Editing a minibinder against an Lrp/AsnC family regulator

The starting design was a helical minibinder of 89 residues, modelled with its second and fifth helices lying across the beta strands of its target, an Lrp/AsnC family transcriptional regulator from Thermofilum sp. The structures here are computed, and every effect on binding comes from a calculation on the interface, not from an experiment.

Target: MKRYVLAFVLANIRTGMEYDVISEVKKIDGVKEAYITYGAWDAIIRVEVSSLSELDKVVTMIRSIQGVEYTTTLVGV

Starting design: SEFEKFAKKYQKKIANDPNISEEDKRMINILLGLVREFGDKDLQEAFMELQEKFVDGEGTEEDIKKVFEKLAEKHPNLGKIFLKIFFPQ

Structure prediction before any mutation:
Amino acid sequence: MKRYVLAFVLANIRTGMEYDVISEVKKIDGVKEAYITYGAWDAIIRVEVSSLSELDKVVTMIRSIQGVEYTTTLVGV
Amino acid sequence: SEFEKFAKKYQKKIANDPNISEEDKRMINILLGLVREFGDKDLQEAFMELQEKFVDGEGTEEDIKKVFEKLAEKHPNLGKIFLKIFFPQ
Repeated sequence: MKRYVLAFVLANIRTGMEYDVISEVKKIDGVKEAYITYGAWDAIIRVEVSSLSELDKVVTMIRSIQGVEYTTTLVGV
Repeated sequence: SEFEKFAKKYQKKIANDPNISEEDKRMINILLGLVREFGDKDLQEAFMELQEKFVDGEGTEEDIKKVFEKLAEKHPNLGKIFLKIFFPQ
């Protein structure tokens, strides 16, 4: 039985930095996919990690990327 | 709010139901988060109907898909991505 935490991080990104942010986000362990969405949110980032503690680390890393203005996290568990 | 009280109560029942698959529980949790982000009354009503079906033992994966489809009607880019992720082809 394999356990993991599925989450989607929705992000607002400073105009002009979308591709740079996506490139940096994809380097983070636990990030499986990242999409530019254009709309109420600028990006959707799929995260699969082993624990809520690891999710917290990934979210912190995403929020620290230059150009990420704020995020919200949807947790599937 | 009335939606939050309803959704919280029903999500607890869904989370504790061993007959609901973990994949369905994950999709329902993600969908709740999306409905919260947009606050749209039509999406809230559709989601509450979905929760009722699952609590009553009548919920299916198709019921989940239909609420994602309604999301995609209102938010095409975001909704299409979630449909692609959860319902490929």

On helix 2, the binder's I30 and L34 covered target L74, with I30 also reaching F8, V75 and G76. Binder R26, N29 and E37 hydrogen-bonded to the target's Y4 backbone, G76 backbone and T72, respectively. On helix 5, binder L78, I81, F82, I85 and F86 spread over target L6, F8, Y35 and I44, while N77 bonded to the backbone of the target loop at T37 and Y38.

The first round tried I30L+N77E, and predicted affinity fell sharply. The binder could no longer be placed on the target with confidence, so there were no new contacts to read. One edit reshaped a central hydrophobic side chain and the other put a charge beside a target loop, but this round could not separate their effects.

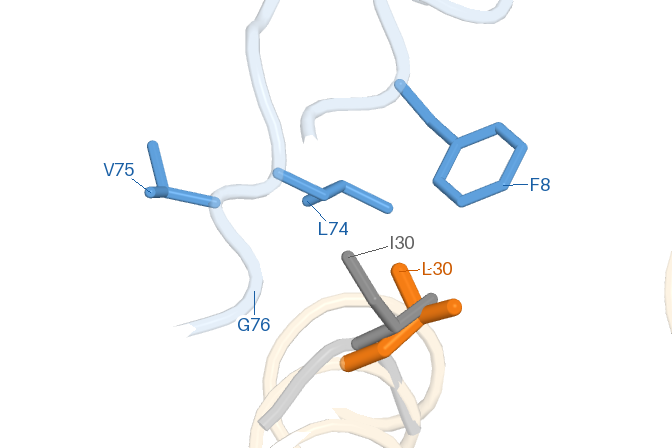
Binder edit I30L by target F8, L74, V75 and G76, with the old side chain gray, the new one orange and target residues blue, as in all the close-ups. Throughout, dashed lines are the polar contacts of just the one model drawn; the text follows the consensus of the predictions, so the two can differ.

With N77E alone, predicted affinity fell. The glutamate lay against target T37 and Y38 and kept the hydrogen bond to the Y38 backbone, but not the one to T37. Binder E37 also lost its bond to target T72, although binder F38 gained contact with L10. Unlike an amide, a carboxylate cannot donate a hydrogen bond, which may make it a poorer partner for this stretch of backbone.

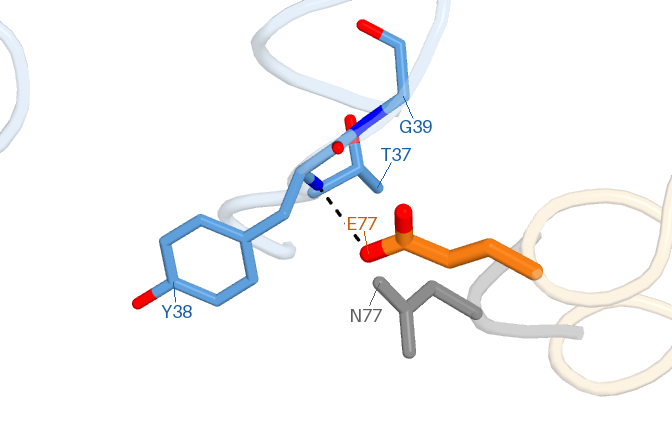
Binder edit N77E beside target T37, Y38 and G39.

I30L by itself brought a steep fall in predicted affinity and again left the pose uncertain, so it could account for the first round unaided. Leucine is the same size as isoleucine but branches one carbon farther out. The site formed by target F8, L74, V75 and G76 therefore seemed to select for shape as well as hydrophobicity.

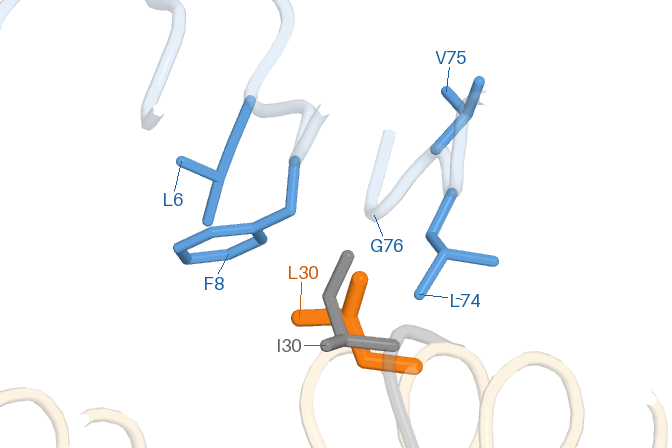
Binder edit I30L among target L6, F8, L74, V75 and G76.

Next came L78A+F86I, for which predicted affinity fell heavily and no reliable pose emerged. Binder L78 had rested on target I44, and F86 on L6 and F8. Both edits shrank hydrophobic side chains, plausibly leaving helix 5 too little to grip with, though their shares of the loss were unknown.

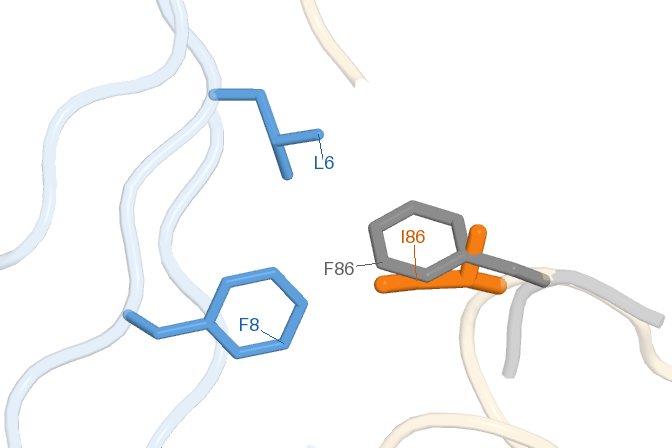
Binder edit F86I near target L6 and F8.

Under F38Y+F82E, predicted affinity fell a long way, and the docking was again uncertain. Binder F38 had only grazed target A40, whereas F82 had sat on F8 and I44. A charge on that nonpolar patch is the likelier culprit, since burying a carboxylate is costly, but the tyrosine could not be cleared.

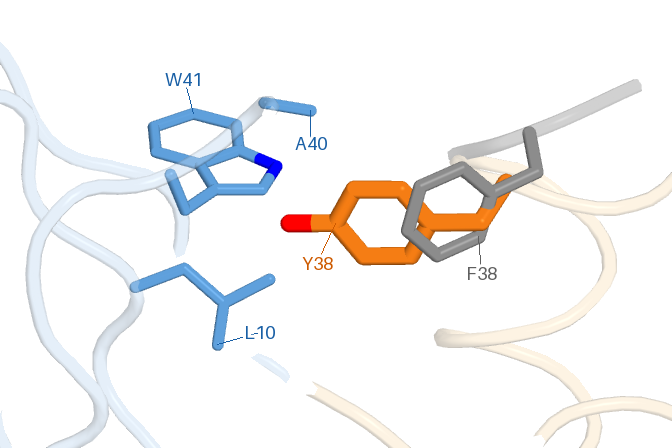
Binder edit F38Y, with the variant laid onto the earlier design's pose, near target L10, A40 and W41.

R26W made predicted affinity fall sharply. The tryptophan still touched target Y4 and G76 but gave up the arginine's contact with L6 and its hydrogen bond to the Y4 backbone. Binder F38 settled on target A40, while E37 lost its bond to T72. A broad, rigid ring probably could not follow the path of the flexible arginine.

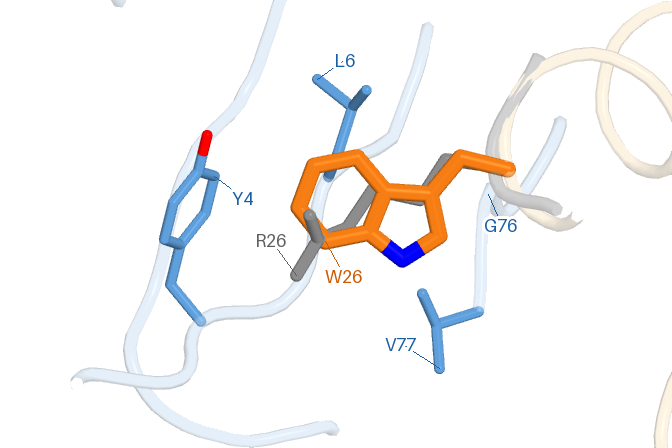
Binder edit R26W beside target Y4, L6, G76 and V77.

For R26F, the fall in predicted affinity was also large, and this time no dependable pose remained. Taken with the tryptophan, it suggested that the space between target Y4, L6 and G76 does not suit an aromatic ring.

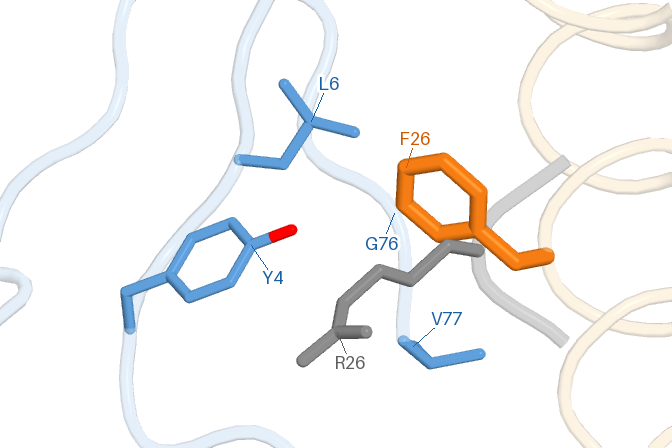
Binder edit R26F beside target Y4, L6, G76 and V77.

After K84V, predicted affinity fell. Neither lysine nor valine at this helix 5 position touched the target consistently, and the contacts did not explain why binder R26, on another helix, lost its bond to the target's Y4 backbone. Valine is a poorer helix former than lysine, so the effect may have come through the binder's own fold.

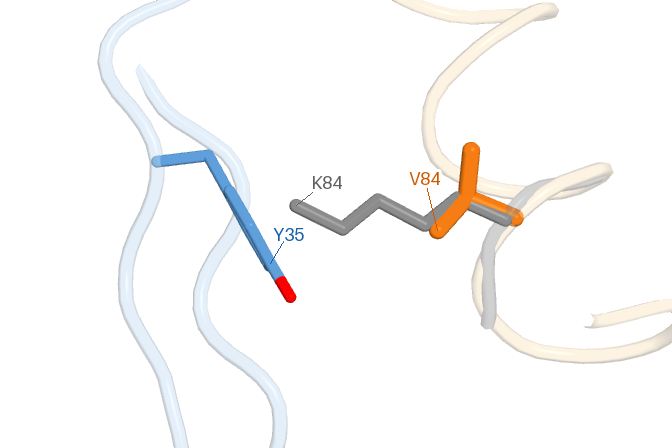
Binder edit K84V, with target Y35 drawn.

I30Y produced a large fall in predicted affinity, with no trustworthy placement of the binder. Tyrosine is much bulkier than isoleucine and carries a hydroxyl, and it presumably could not fit between target F8 and the stretch from L74 to G76.

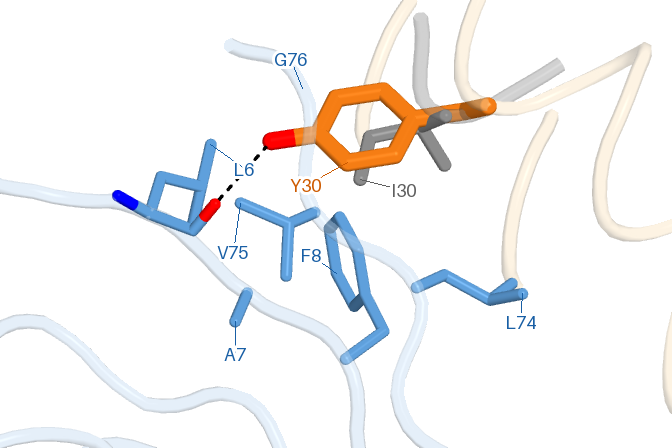
Binder edit I30Y among target L6, A7, F8, L74, V75 and G76.

With I30V, predicted affinity fell, though less than with leucine or tyrosine. Valine held on to target F8 but no longer reached L74, V75 or G76, and binder E37 lost its bond to T72. Valine shares isoleucine's branching and lacks one carbon, so the branching may preserve the pose while the extra carbon fills the site. The starting design was still the best design so far.

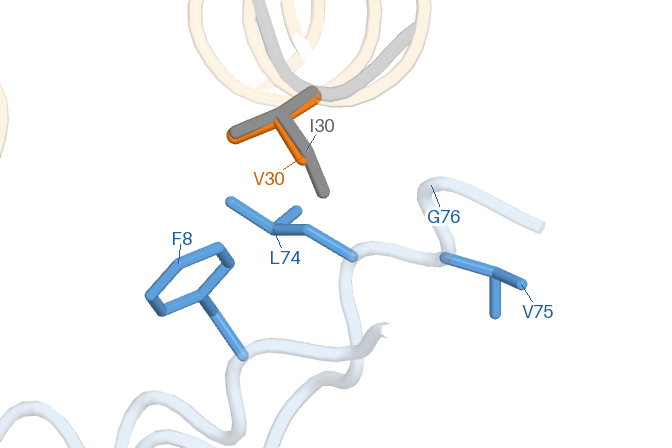
Binder edit I30V by target F8, L74, V75 and G76.

The following round made R26Q, and predicted affinity rose. Glutamine kept only the contact with target L6, giving up Y4 and G76, while binder N29 gained contact with target V77. The arginine's hydrogen bond was evidently dispensable. A shorter, neutral side chain may sit more easily here, and it avoids a positive charge near target K2 and R3. The edit was carried forward.

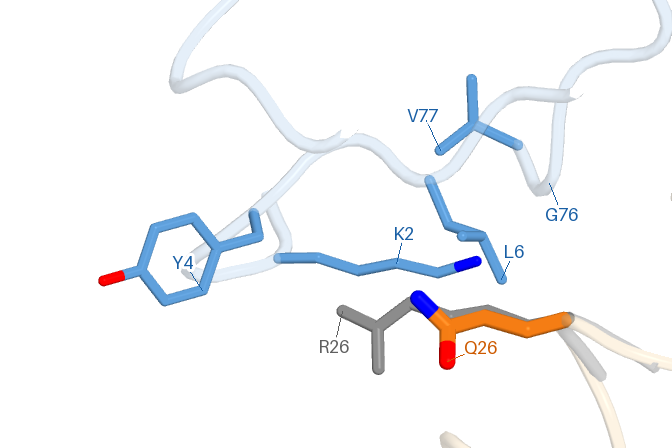
Binder edit R26Q near target K2, Y4, L6, G76 and V77.

E22F+L78V, added to that design, made predicted affinity rise again. Binder E22 had had no lasting contact with the target, whereas the phenylalanine lay against R3, and aromatic rings often pair well with arginine. Binder V78 stayed on target I44, as the leucine had. The new contact is an appealing explanation, but neither edit was tested alone. Both entered the best design so far.

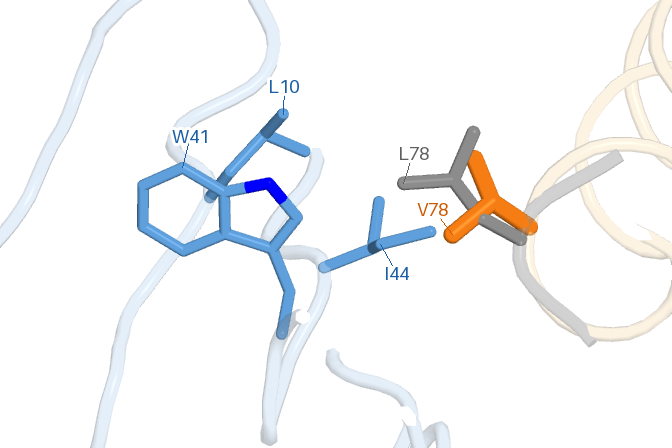
Binder edit L78V near target L10, W41 and I44.

With E37K+F82L, predicted affinity fell steeply. Binder E37 had by then been resting on target W41, and the lysine instead touched L74 and hydrogen-bonded to T72. Binder L82 still met target F8 and I44. Binder F38 and N77 gained contact with target L10 and Y38, respectively, but V78 came off I44. A smaller side chain at 82 may have loosened the hydrophobic center, or the charge reversal may have been to blame. Either way, the new hydrogen bond did not compensate.

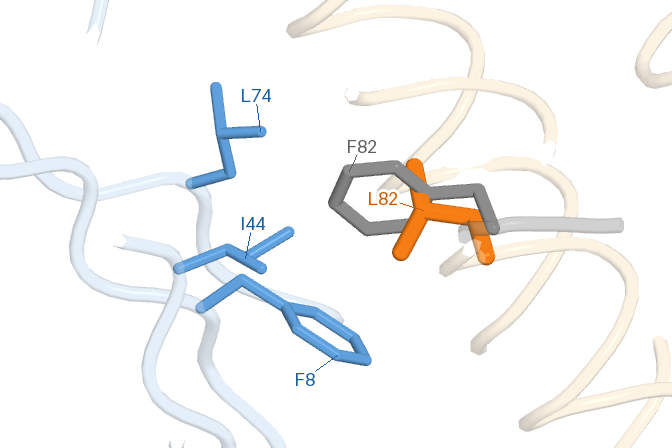
Binder edit F82L by target F8, I44 and L74.

N77G gave a rise in predicted affinity and was kept. In the best design so far, the asparagine had bonded to the backbone of target Y38. Glycine instead bonded to T37 through its own backbone, and binder F82 now reached target L10. Removing the side chain may have let helix 5 approach the loop more closely, which would also fit the earlier loss with the longer glutamate.

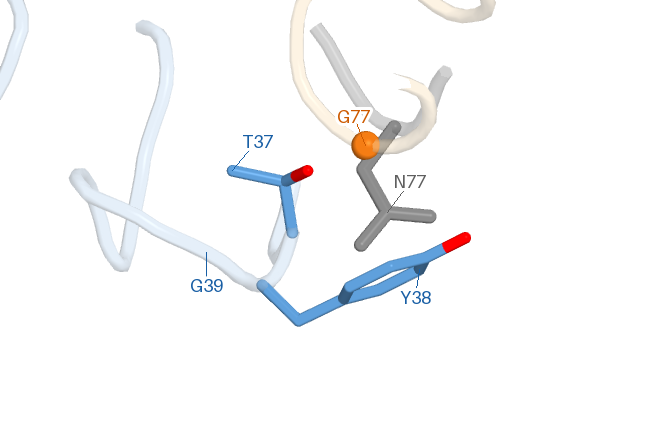
Binder edit N77G beside target T37, Y38 and G39.

Q26I followed, and predicted affinity fell. Isoleucine touched target G76 in place of L6. Binder F22 picked up target V77, but N29 lost it, and binder F86 came off L6. A rigid, branched side chain seemed to disturb its neighbors' packing, so glutamine stayed.

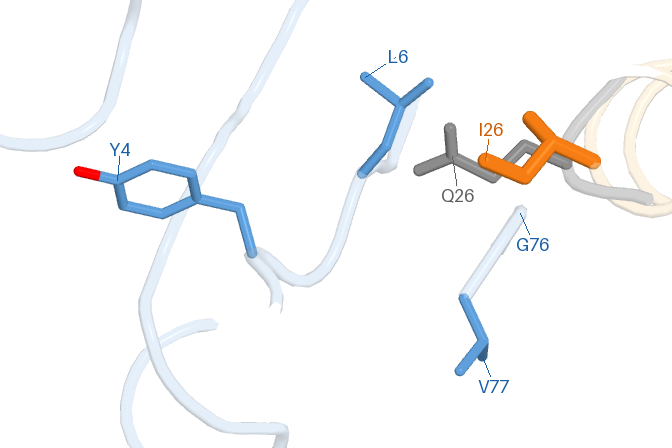
Binder edit Q26I beside target Y4, L6, G76 and V77.

On making F38L, predicted affinity rose. The phenylalanine had only brushed target A40 and W41, whereas leucine sat firmly against W41, and binder L34 came into contact with that ring too. The smaller side chain probably let the tryptophan nestle against helix 2. This became the best design so far.

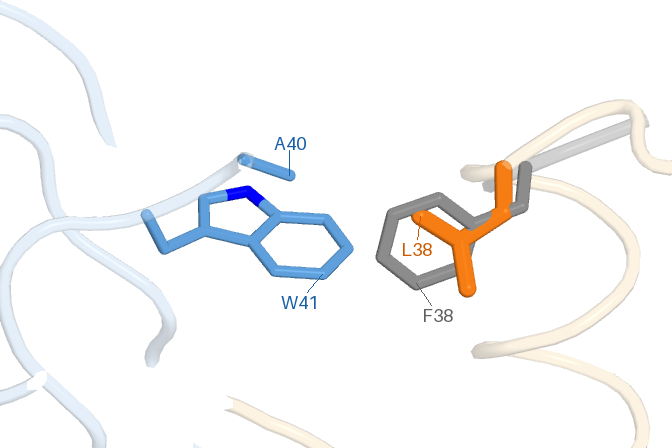
Binder edit F38L near target A40 and W41.

E37Q left predicted affinity essentially unchanged. Glutamine lay on target W41 and T72 just as glutamate had, although binder F22 lost contact with target R3. The negative charge appeared to matter little here, and the edit was not adopted.

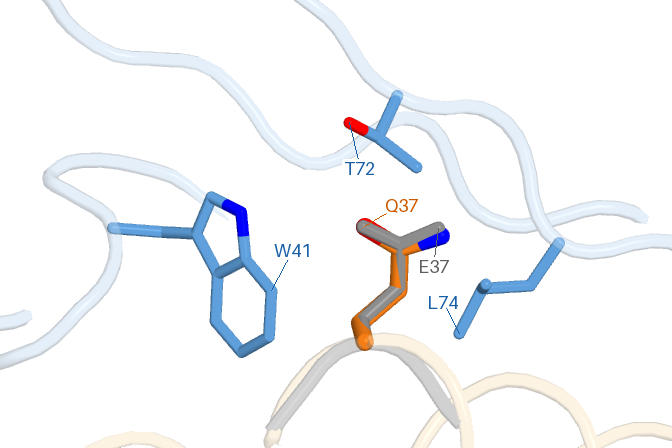
Binder edit E37Q by target W41, T72 and L74.

With F22Y, predicted affinity held about level. Tyrosine kept the contact with target R3 and added a hydrogen bond to the Y4 backbone. At an exposed edge, such a bond may do little more than replace one to water. Phenylalanine was retained.

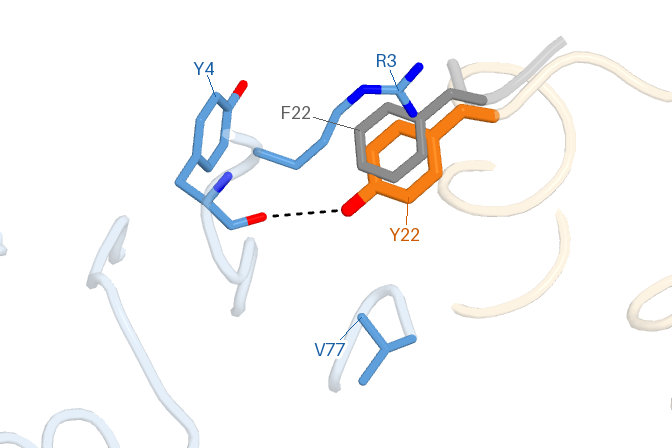
Binder edit F22Y near target R3, Y4 and V77.

F86W made no real difference to predicted affinity. Tryptophan stayed on target F8 but left L6, and binder F82 lost contact with target L10. The larger ring perhaps made up for those losses, but it brought no net gain and was not kept.

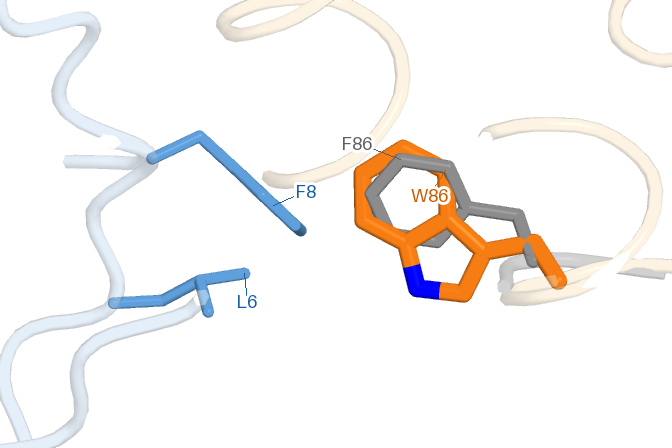
Binder edit F86W near target L6 and F8.

The best design overall thus carried E22F+R26Q+F38L+N77G+L78V. Its predicted affinity was far above that of the starting design, and its interface was modelled with confidence.

Final design: SEFEKFAKKYQKKIANDPNISFEDKQMINILLGLVRELGDKDLQEAFMELQEKFVDGEGTEEDIKKVFEKLAEKHPGVGKIFLKIFFPQ

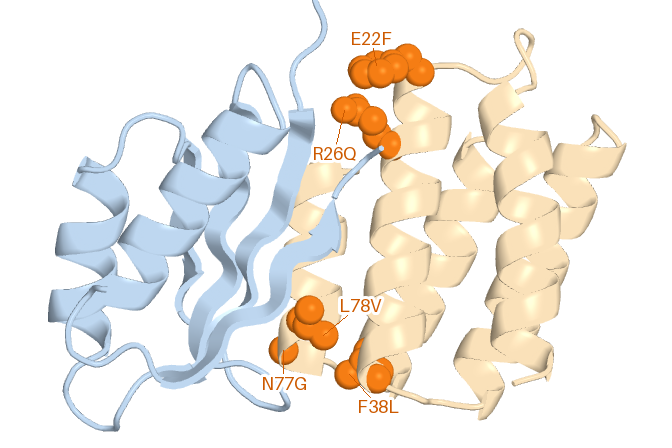
The whole final complex, with the target pale blue, the binder pale orange and the side chains that differ from the start as orange spheres.

The predictions favor a binder that covers the target's hydrophobic strands with closely fitted side chains. Binder position 30 was the most exacting, preferring isoleucine against target F8 and L74 to G76 over leucine, valine or tyrosine. On helix 5, they favor hydrophobic residues at 78, 81, 82, 85 and 86 over target L6, F8, L10, Y35 and I44. Phenylalanine at 82 and an aromatic ring at 86 look safest, although the losses at those positions all came from paired edits.

Around that center, the predictions favor binder leucines at 34 and 38 against target W41, glutamate or glutamine at 37, and glycine at 77 beside the T37 loop. At the other end they favor glutamine at 26 against target L6 and, less certainly, an aromatic ring at 22 against R3, with binder N29 still bonded to the G76 backbone. They argue against aromatic rings or isoleucine at 26, glutamate at 77, valine at 84 and probably any charge at 82. An added hydrogen bond was no guarantee of higher predicted affinity, and at 26, 38 and 77 a smaller side chain served better than the original.